Target, a DUF2621 family protein from an Omnitrophica bacterium: MDVKWDQKTKEHFDQIITNLPQFHRSIAEQLVKESAESLARERNSQSVQENDLVIAFFNEVPPAFKDMMKRLFNQQGIDYTKYVKE

Starting binder, a nanobody: EVQLVESGGGLVQPGGSLRLSCAASGYTSGLHLMGWYRQAPGKGREFVAAIFLSGTAGYADSVKGRFTISRDNSKNTVYLQMNSLRAEDTAVYYCAATPEEDLWKVYWGQGTQVTVSS

Predicted starting complex, target first:
């Protein structure tokens, strides 16, 4: 079963990817997409939601990007602290 | 300054294999991300594969299952094992790396030619 994306969550994902350094966009997009979809499937959802996206980014993105990720989530109006501790 | 030296390109028949290597030197800290892009004649440069310092790797859909990227962190050397090569894999393959201290900086190699032809 293909997992679909909540429209707002997909828009946030695309915006965040666009704001990454160009060399990193393709690898980050692929890893985060796969992780977020897997998380949604594990919780038996047919759609990727905000929680899947946030958790996937923090799981897949190396420590060097974590401050950048926090800033980008805040710019999108996403309170990442609801889903991850740190 | 960081320098990247690619090797391993060549001429190979469809279905064949090649292994590319890229050795990095001249860095003051580790290389956070290393990878490969390729450019076929008349086309833009496209992502092939990249691998983080942690060992986590990502691949373009067109090469998944056929190519494997790996790295030796002690030597800051990245490898691309290319199996089941197809004519459409023909391109100049460029090594690229990003230092830990500046995630926006990208170093590029000179490129190594891979030609897949009967």
């Amino acid at each position: 079963m293909d997992v679909k994306w909540d429209q707002k969550t997909k828009e946030h994902f695309d915006q965040i990817i666009t704001n990454l350094p160009q060399f990193h966009r393709s690898i980050a997009e692929q890893l985060v997409k796969e992780s977020a979809e897997s998380l949604a499937r594990e919780r038996n959802s047919q759609s990727v939601q905000e929680n899947d996206l946030v958790i996937a980014f923090f799981n897949e993105v190396p420590p060097a990007f974590k401050d950048m990720m926090k800033r980008l989530f805040n710019q999108q109006g996403i309170d990442y602290t609801k889903y991850v501790k740190e | 300054e960081v320098q990247l030296v690619e090797s391993g390109g060549g001429l190979v028949q469809p279905g064949g294999s090649l292994r590319l290597s890229c050795a990095a030197s001249g860095y003051t800290s580790g290389l956070h991300l290393m990878g490969w892009y390729r450019q076929a004649p008349g086309k833009g440069r496209e992502f092939v594969a990249a691998i983080f310092l942690s060992g986590t790797a990502g691949y373009a859909d067109s090469v998944k299952g056929r190519f494997t990227i790996s790295r030796d962190n002690s030597k800051n050397t990245v490898y691309l094992q290319m199996n089941s090569l197809r004519a459409e894999d023909t391109a100049v393959y460029y090594c690229a790396a990003t230092p830990e201290e500046d995630l926006w900086k990208v170093y590029w190699g000179q490129g190594t030619q891979v030609t897949v032809s009967s």

The site is mostly helical, spanning target residues N19 to L31 and E60 to M68, with L20, P21 and P62 in loops. Numbering runs sequentially along each chain rather than following an antibody scheme. Every structure and binding outcome here is computed, not measured. Each variant mutates the binder and is compared with the template, the best design so far.

## Variant 1: L33H, A57M

L33 in CDR1 rests against target F23, H24 and I27, while A57 in CDR2 grazes target I27 and L31. After L33H and A57M, does the binder bind more or less avidly?

Prediction: Far less avidly, it seems. No reliable binding arrangement emerges. Histidine may be too polar for this largely greasy patch, though the longer methionine could also be responsible.

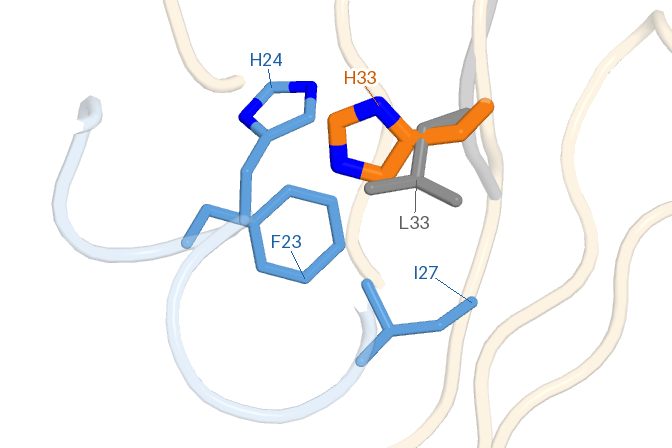
L33H overlaid on the template's pose near target F23, H24 and I27, with the old side chain gray, the new one orange and target residues blue. Here and below, any dashes link polar atoms that lie close in one sampled model; the description keeps to bonds found in a majority of the models.

## Variant 2: F52E, A97F

F52 in CDR2 lies against target I27, L31 and P62, and A97 in CDR3 brushes target F23. Do F52E and A97F reduce affinity?

Prediction: Yes, affinity seems to decrease, and the binder's placement becomes uncertain. Glutamate probably pays a price for shedding water beside hydrocarbon side chains, and phenylalanine may crowd position 97.

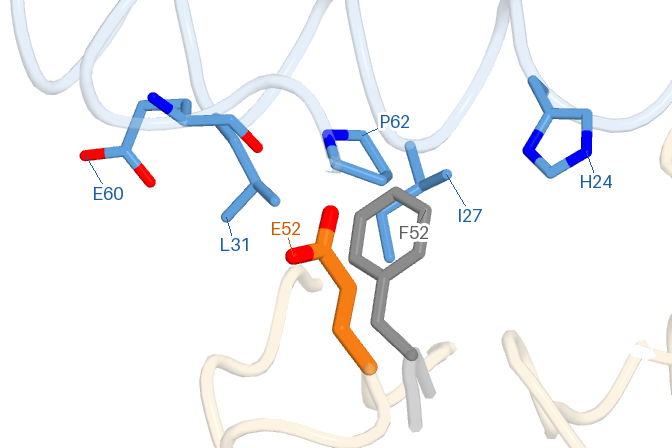
F52E with target H24, I27, L31, E60 and P62.

## Variant 3: H32E, L103Y

H32 in CDR1 touches target H24, P62 and F65. L103 in CDR3 touches target A64 and F65. Does the H32E, L103Y variant hold on more tightly?

Prediction: Seemingly yes, and it becomes the template. E32 hydrogen-bonds to target H24, and binder F52 now meets that histidine too. Y103 keeps the leucine's contacts and adds target P21 and H24. The broader ring and the new polar partner may both contribute.

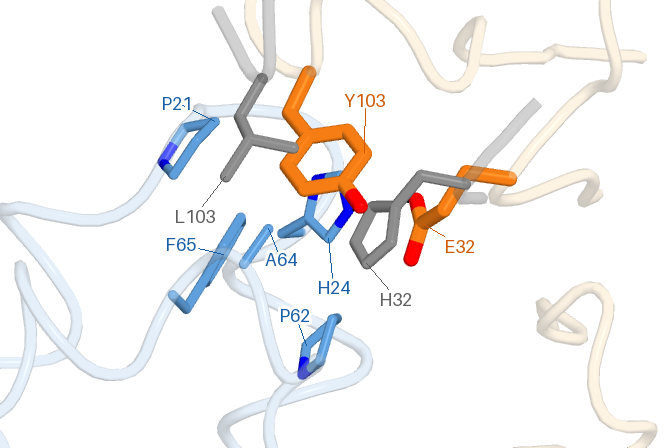
L103Y and H32E with target P21, H24, P62, A64 and F65.

## Variant 4: L33R, F52Y, Y103F

L33 covers target F23, H24 and I27; F52 meets target H24, I27 and P62; Y103 spans target P21, H24, A64 and F65. Do L33R, F52Y and Y103F make a weaker binder?

Prediction: Yes, much weaker, with no dependable model of the complex. The aromatic swaps only add or remove a hydroxyl, so the likeliest cause is arginine's charge against a nonpolar surface.

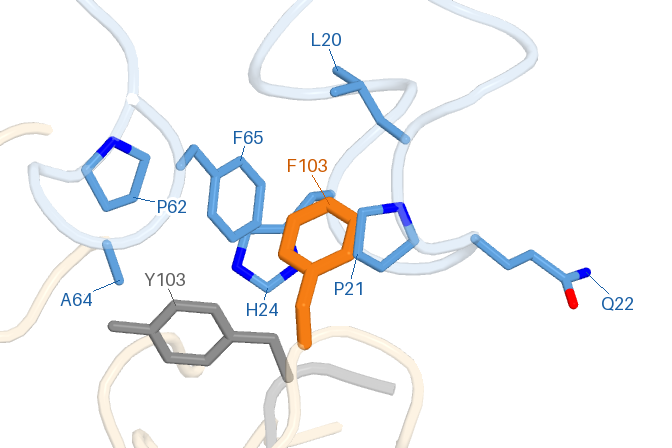
Y103F overlaid on the template's pose near target P21, H24, A64 and F65.

## Variant 5: E32N, T56E

E32 hydrogen-bonds to target H24, while T56 in CDR2 just reaches target L31. After E32N and T56E, is binding more or less avid?

Prediction: Far less avid, it seems, and the binder finds no convincing position. The shorter asparagine may miss the histidine, or the new glutamate may be repelled by nearby target E60.

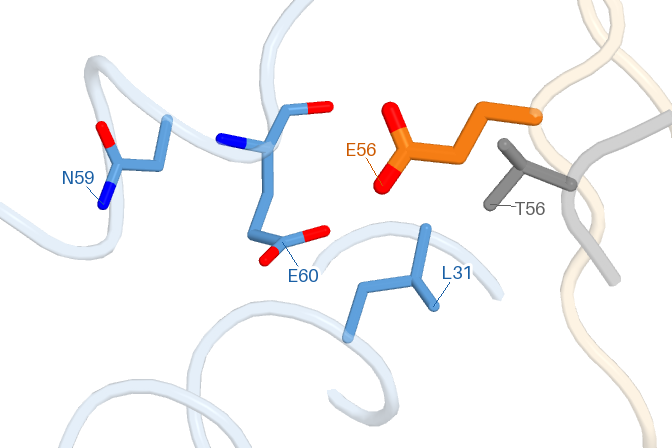
T56E with target L31, N59 and E60.

## Variant 6: T98M, Y103H

T98 in CDR3 sits against target F23 and H24, and Y103 against target P21, H24, A64 and F65. Do T98M and Y103H reduce affinity?

Prediction: Yes, affinity seems to decrease. M98 and binder E32 both gain contact with target F65, but H103 loses target P21 and H24, and the hydrogen bond from E32 disappears. Those losses may outweigh the gains.

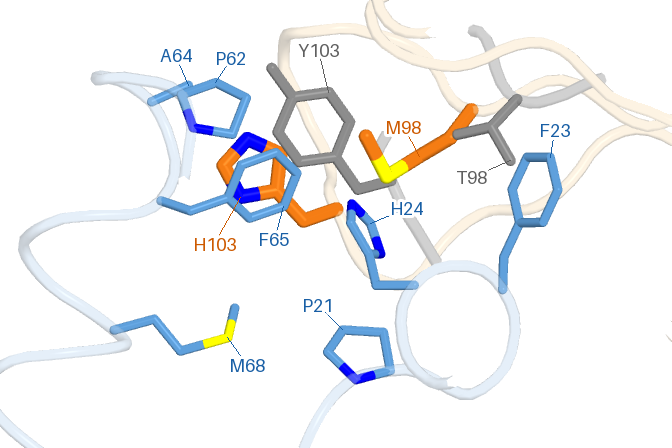
Y103H and T98M with target P21, F23, H24, A64 and F65.

## Variant 7: F52Y, T56G, G58A

In CDR2, F52 contacts target H24, I27 and P62, T56 skims target L31, and G58 skims target I27 and L31. Does the F52Y, T56G, G58A variant hold on more tightly?

Prediction: Seemingly yes, so all three mutations enter the template. Y52 hydrogen-bonds to target H24 and reaches L31, A58 settles against target I27 and Q30, and G56 makes only glancing contact. Binder Y103 gains target M68, and binder W108 gains target F23.

A closer CDR2 fit plausibly explains the gain. It comes despite the loss of E32's hydrogen bond and of a salt bridge from binder K64 to target E34, so neither appears essential.

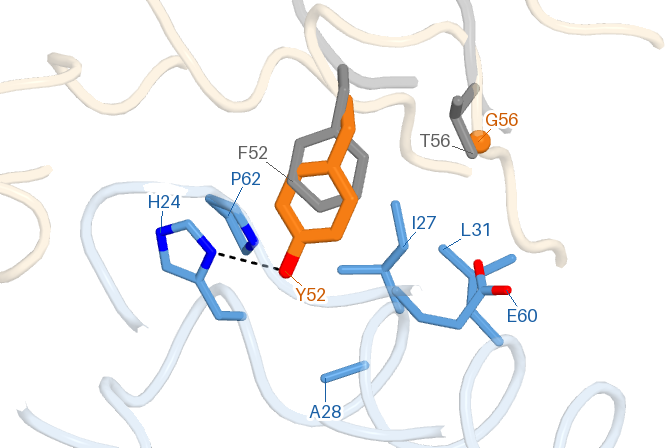
F52Y and T56G with target H24, I27, L31, E60 and P62.

## Variant 8: S29F, P99L

Neither S29 in CDR1 nor P99 in CDR3 touches the target consistently. Do S29F and P99L make a weaker binder?

Prediction: No, a stronger one, and both mutations are carried forward. Neither new side chain makes lasting contact, so the contacts leave this result unexplained. A change in loop shape is one possibility.

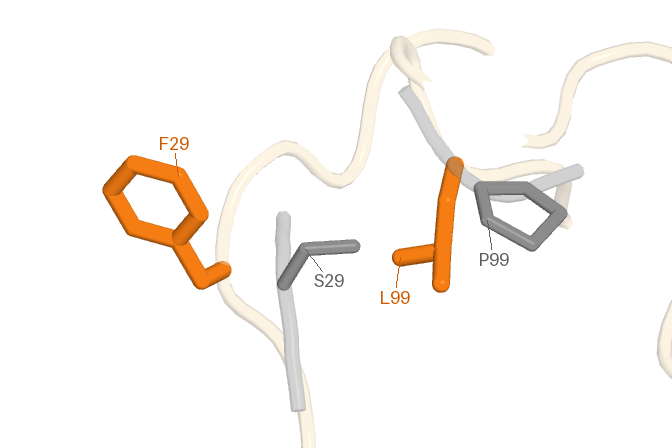
S29F and P99L, with no target residue near enough to draw.

## Variant 9: G56L, A58S

G56 lightly touches target I27 and L31, and A58 nestles against target I27 and Q30. After G56L and A58S, is binding more or less avid?

Prediction: Far less avid, it seems, with no trustworthy binding geometry. Serine's hydroxyl may suit the isoleucine poorly, or the branched leucine may disturb the loop.

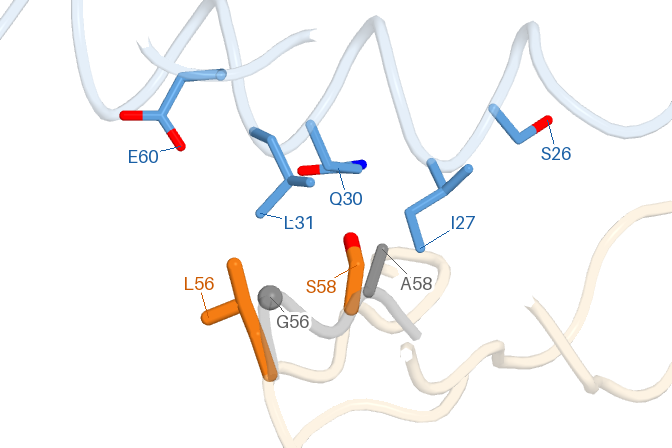
A58S and G56L with target S26, I27, Q30, L31 and E60.

## Variant 10: G56D, E100D, Y103K

G56 grazes target I27 and L31, E100 in CDR3 grazes target A64, and Y103 covers target P21, A64, F65 and M68. Do G56D, E100D and Y103K reduce affinity?

Prediction: Yes, affinity seems to fall sharply, and the complex cannot be modelled with confidence. Lysine brings charge to a hydrophobic patch, while D56 again puts an acid near target E60. Either could be costly.

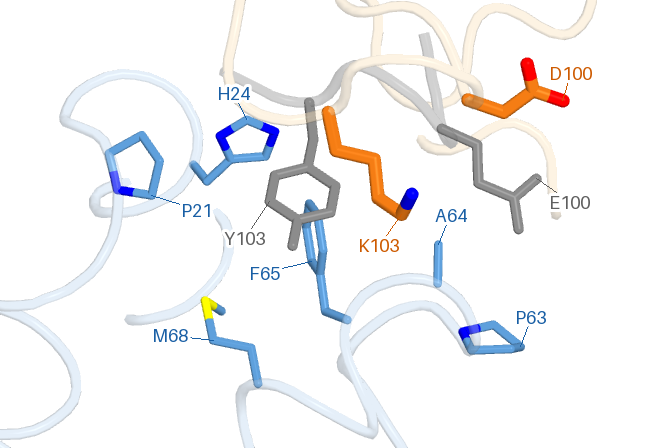
Y103K and E100D with target P21, H24, A64, F65 and M68.

## Variant 11: Y52F, Y103P

Y52 hydrogen-bonds to target H24 and leans on I27, L31 and P62. Y103 covers target P21, A64, F65 and M68. Does the Y52F, Y103P variant hold on more tightly?

Prediction: Seemingly not; its grip loosens. F52 keeps the nonpolar contacts but loses target H24, and binder T98 also loses a hydrogen bond to that histidine. P103 retains only target P21 and F65. Both the missing bonds and the reduced coverage probably matter.

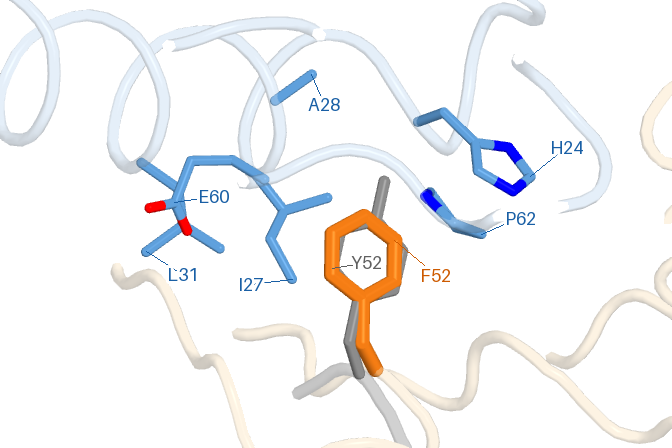
Y52F with target H24, I27, L31 and P62.

## Variant 12: I51L, Y59Q

In CDR2, I51 brushes target I27, and Y59 forms a backbone hydrogen bond with target Q30. Do I51L and Y59Q make a weaker binder?

Prediction: Yes, much weaker. Yet the light touch and the hydrogen bond both survive, so the contacts offer no explanation. The original side chains may help support CDR2 from within.

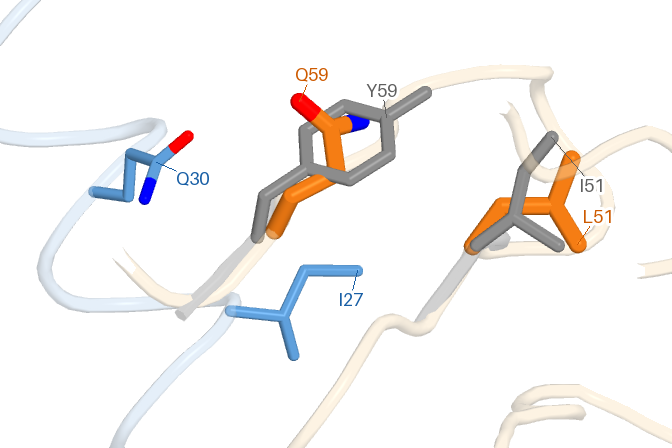
Y59Q and I51L with target I27 and Q30.

## Variant 13: G56R, Y59R

G56 skims target I27 and L31, and Y59 makes its backbone hydrogen bond with target Q30. After G56R and Y59R, is binding more or less avid?

Prediction: Apparently neither; binding looks unchanged, and the template stays. R56 lies along target L31 and forms a salt bridge with target E60, while R59 preserves the backbone bond. Position 56 can therefore hold a long side chain, perhaps when its charge complements the target's. A benefit there could be masking a cost at 59.

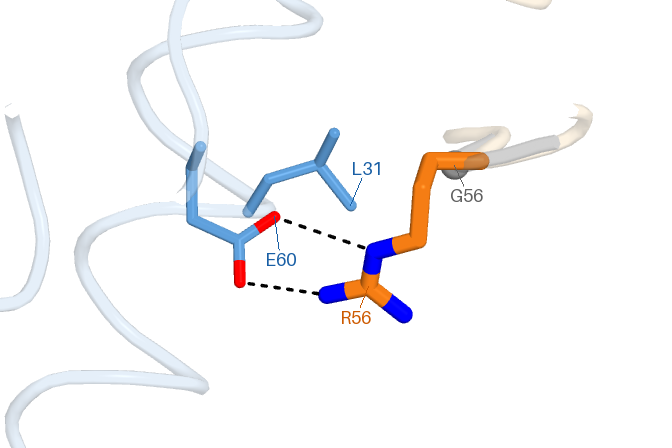
G56R with target L31 and E60.

## Variant 14: Y103L, W104D, V106I

In CDR3, Y103 meets target P21, A64, F65 and M68, W104 meets target L20 and P21, and V106 meets target F23. Do Y103L, W104D and V106I reduce affinity?

Prediction: No, affinity seems steady, and the template is kept. L103 touches target A64 and F65 and adds a backbone hydrogen bond with target H24. D104 keeps only target P21, and I106 stays on target F23, which binder Y37 lets go. The new bond may offset the lost packing, and neither ring appears indispensable in this combination.

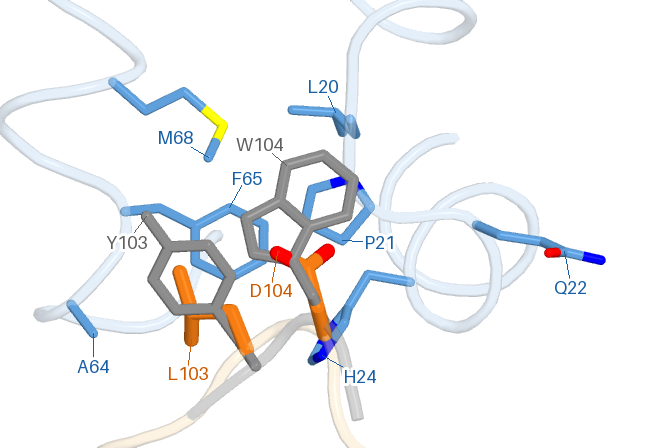
Y103L and W104D with target L20, P21, H24, A64, F65 and M68.

## Variant 15: Y52K, A58W, Y103F

Y52 bonds to target H24 beside I27, L31 and P62; A58 abuts target I27 and Q30; Y103 covers target P21, A64, F65 and M68. Does the Y52K, A58W, Y103F variant hold on more tightly?

Prediction: Seemingly not; its grip loosens greatly, and no clear binding mode remains. Lysine probably cannot replace the ring at 52, and tryptophan may overfill position 58. As in variant 4, these harsher companions obscure the effect of Y103F.

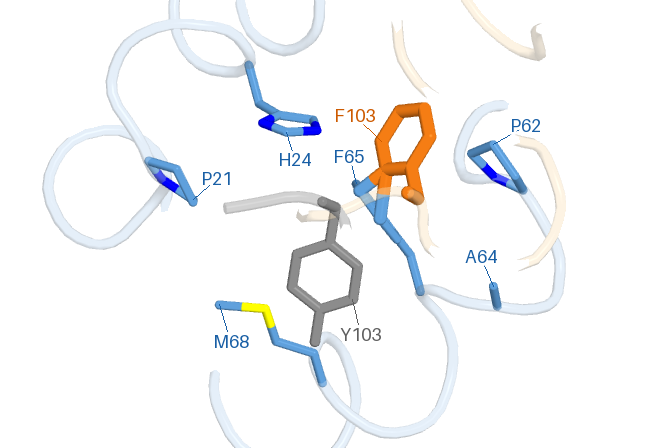
Y103F with target P21, H24, A64, F65 and M68.

## Variant 16: I51F, Y52E

I51 just reaches target I27, while Y52 bonds to target H24 and contacts I27, L31 and P62. Do I51F and Y52E make a weaker binder?

Prediction: Yes, much weaker, and the docking is unreliable. As in variant 2, glutamate at 52 faces a mostly nonpolar surface near target E60, a likely mismatch. The larger F51 may also distort CDR2.

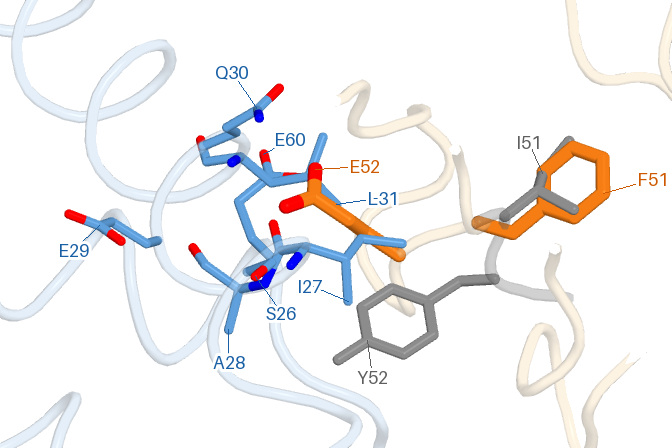
Y52E and I51F overlaid on the template's pose near target I27, L31 and E60.

## What the target asks of a binder

The best design is variant 8, carrying S29F, H32E, F52Y, T56G, G58A, P99L and L103Y. It is predicted to bind far better than the starting nanobody, with a confidently modelled interface.

Final sequence: EVQLVESGGGLVQPGGSLRLSCAASGYTFGLELMGWYRQAPGKGREFVAAIYLSGGAAYADSVKGRFTISRDNSKNTVYLQMNSLRAEDTAVYYCAATLEEDYWKVYWGQGTQVTVSS

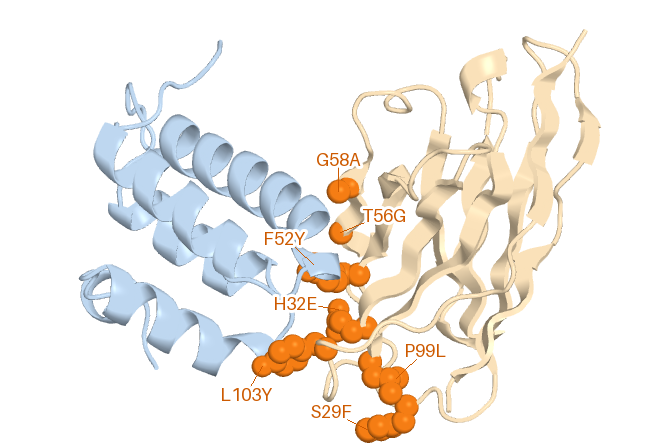
The final complex, with the target pale blue, the binder pale orange and side chains that differ from the start as orange spheres.

Because mutations always come in groups, preferences at single positions are inferences. The predictions favor nonpolar cover for target F23 and I27, supplied by binder L33, with Y37, V106 and W108 around the phenylalanine and small alanines at 50 and 58 against the isoleucine. They also favor hydrogen-bonding partners for target H24. Binder Y52 serves both needs, offering a hydroxyl to the histidine and a ring to target I27, L31 and P62, while binder T98 provides another hydrogen bond.

At binder 103, the predictions favor a sizeable hydrophobic side chain over target A64 and F65. Tyrosine also reaches target P21 and M68, though leucine can suffice. Position 59 bonds to target Q30 through its backbone, yet the side chains there and at 51 may still matter. Position 56 accommodates glycine or arginine, and E32, F29 and L99 are worth keeping even though their roles are unclear.

The predictions argue against polar or charged replacements for binder L33, charges at 52, acids or leucine at 56, serine or tryptophan at 58, and histidine, lysine or proline at 103.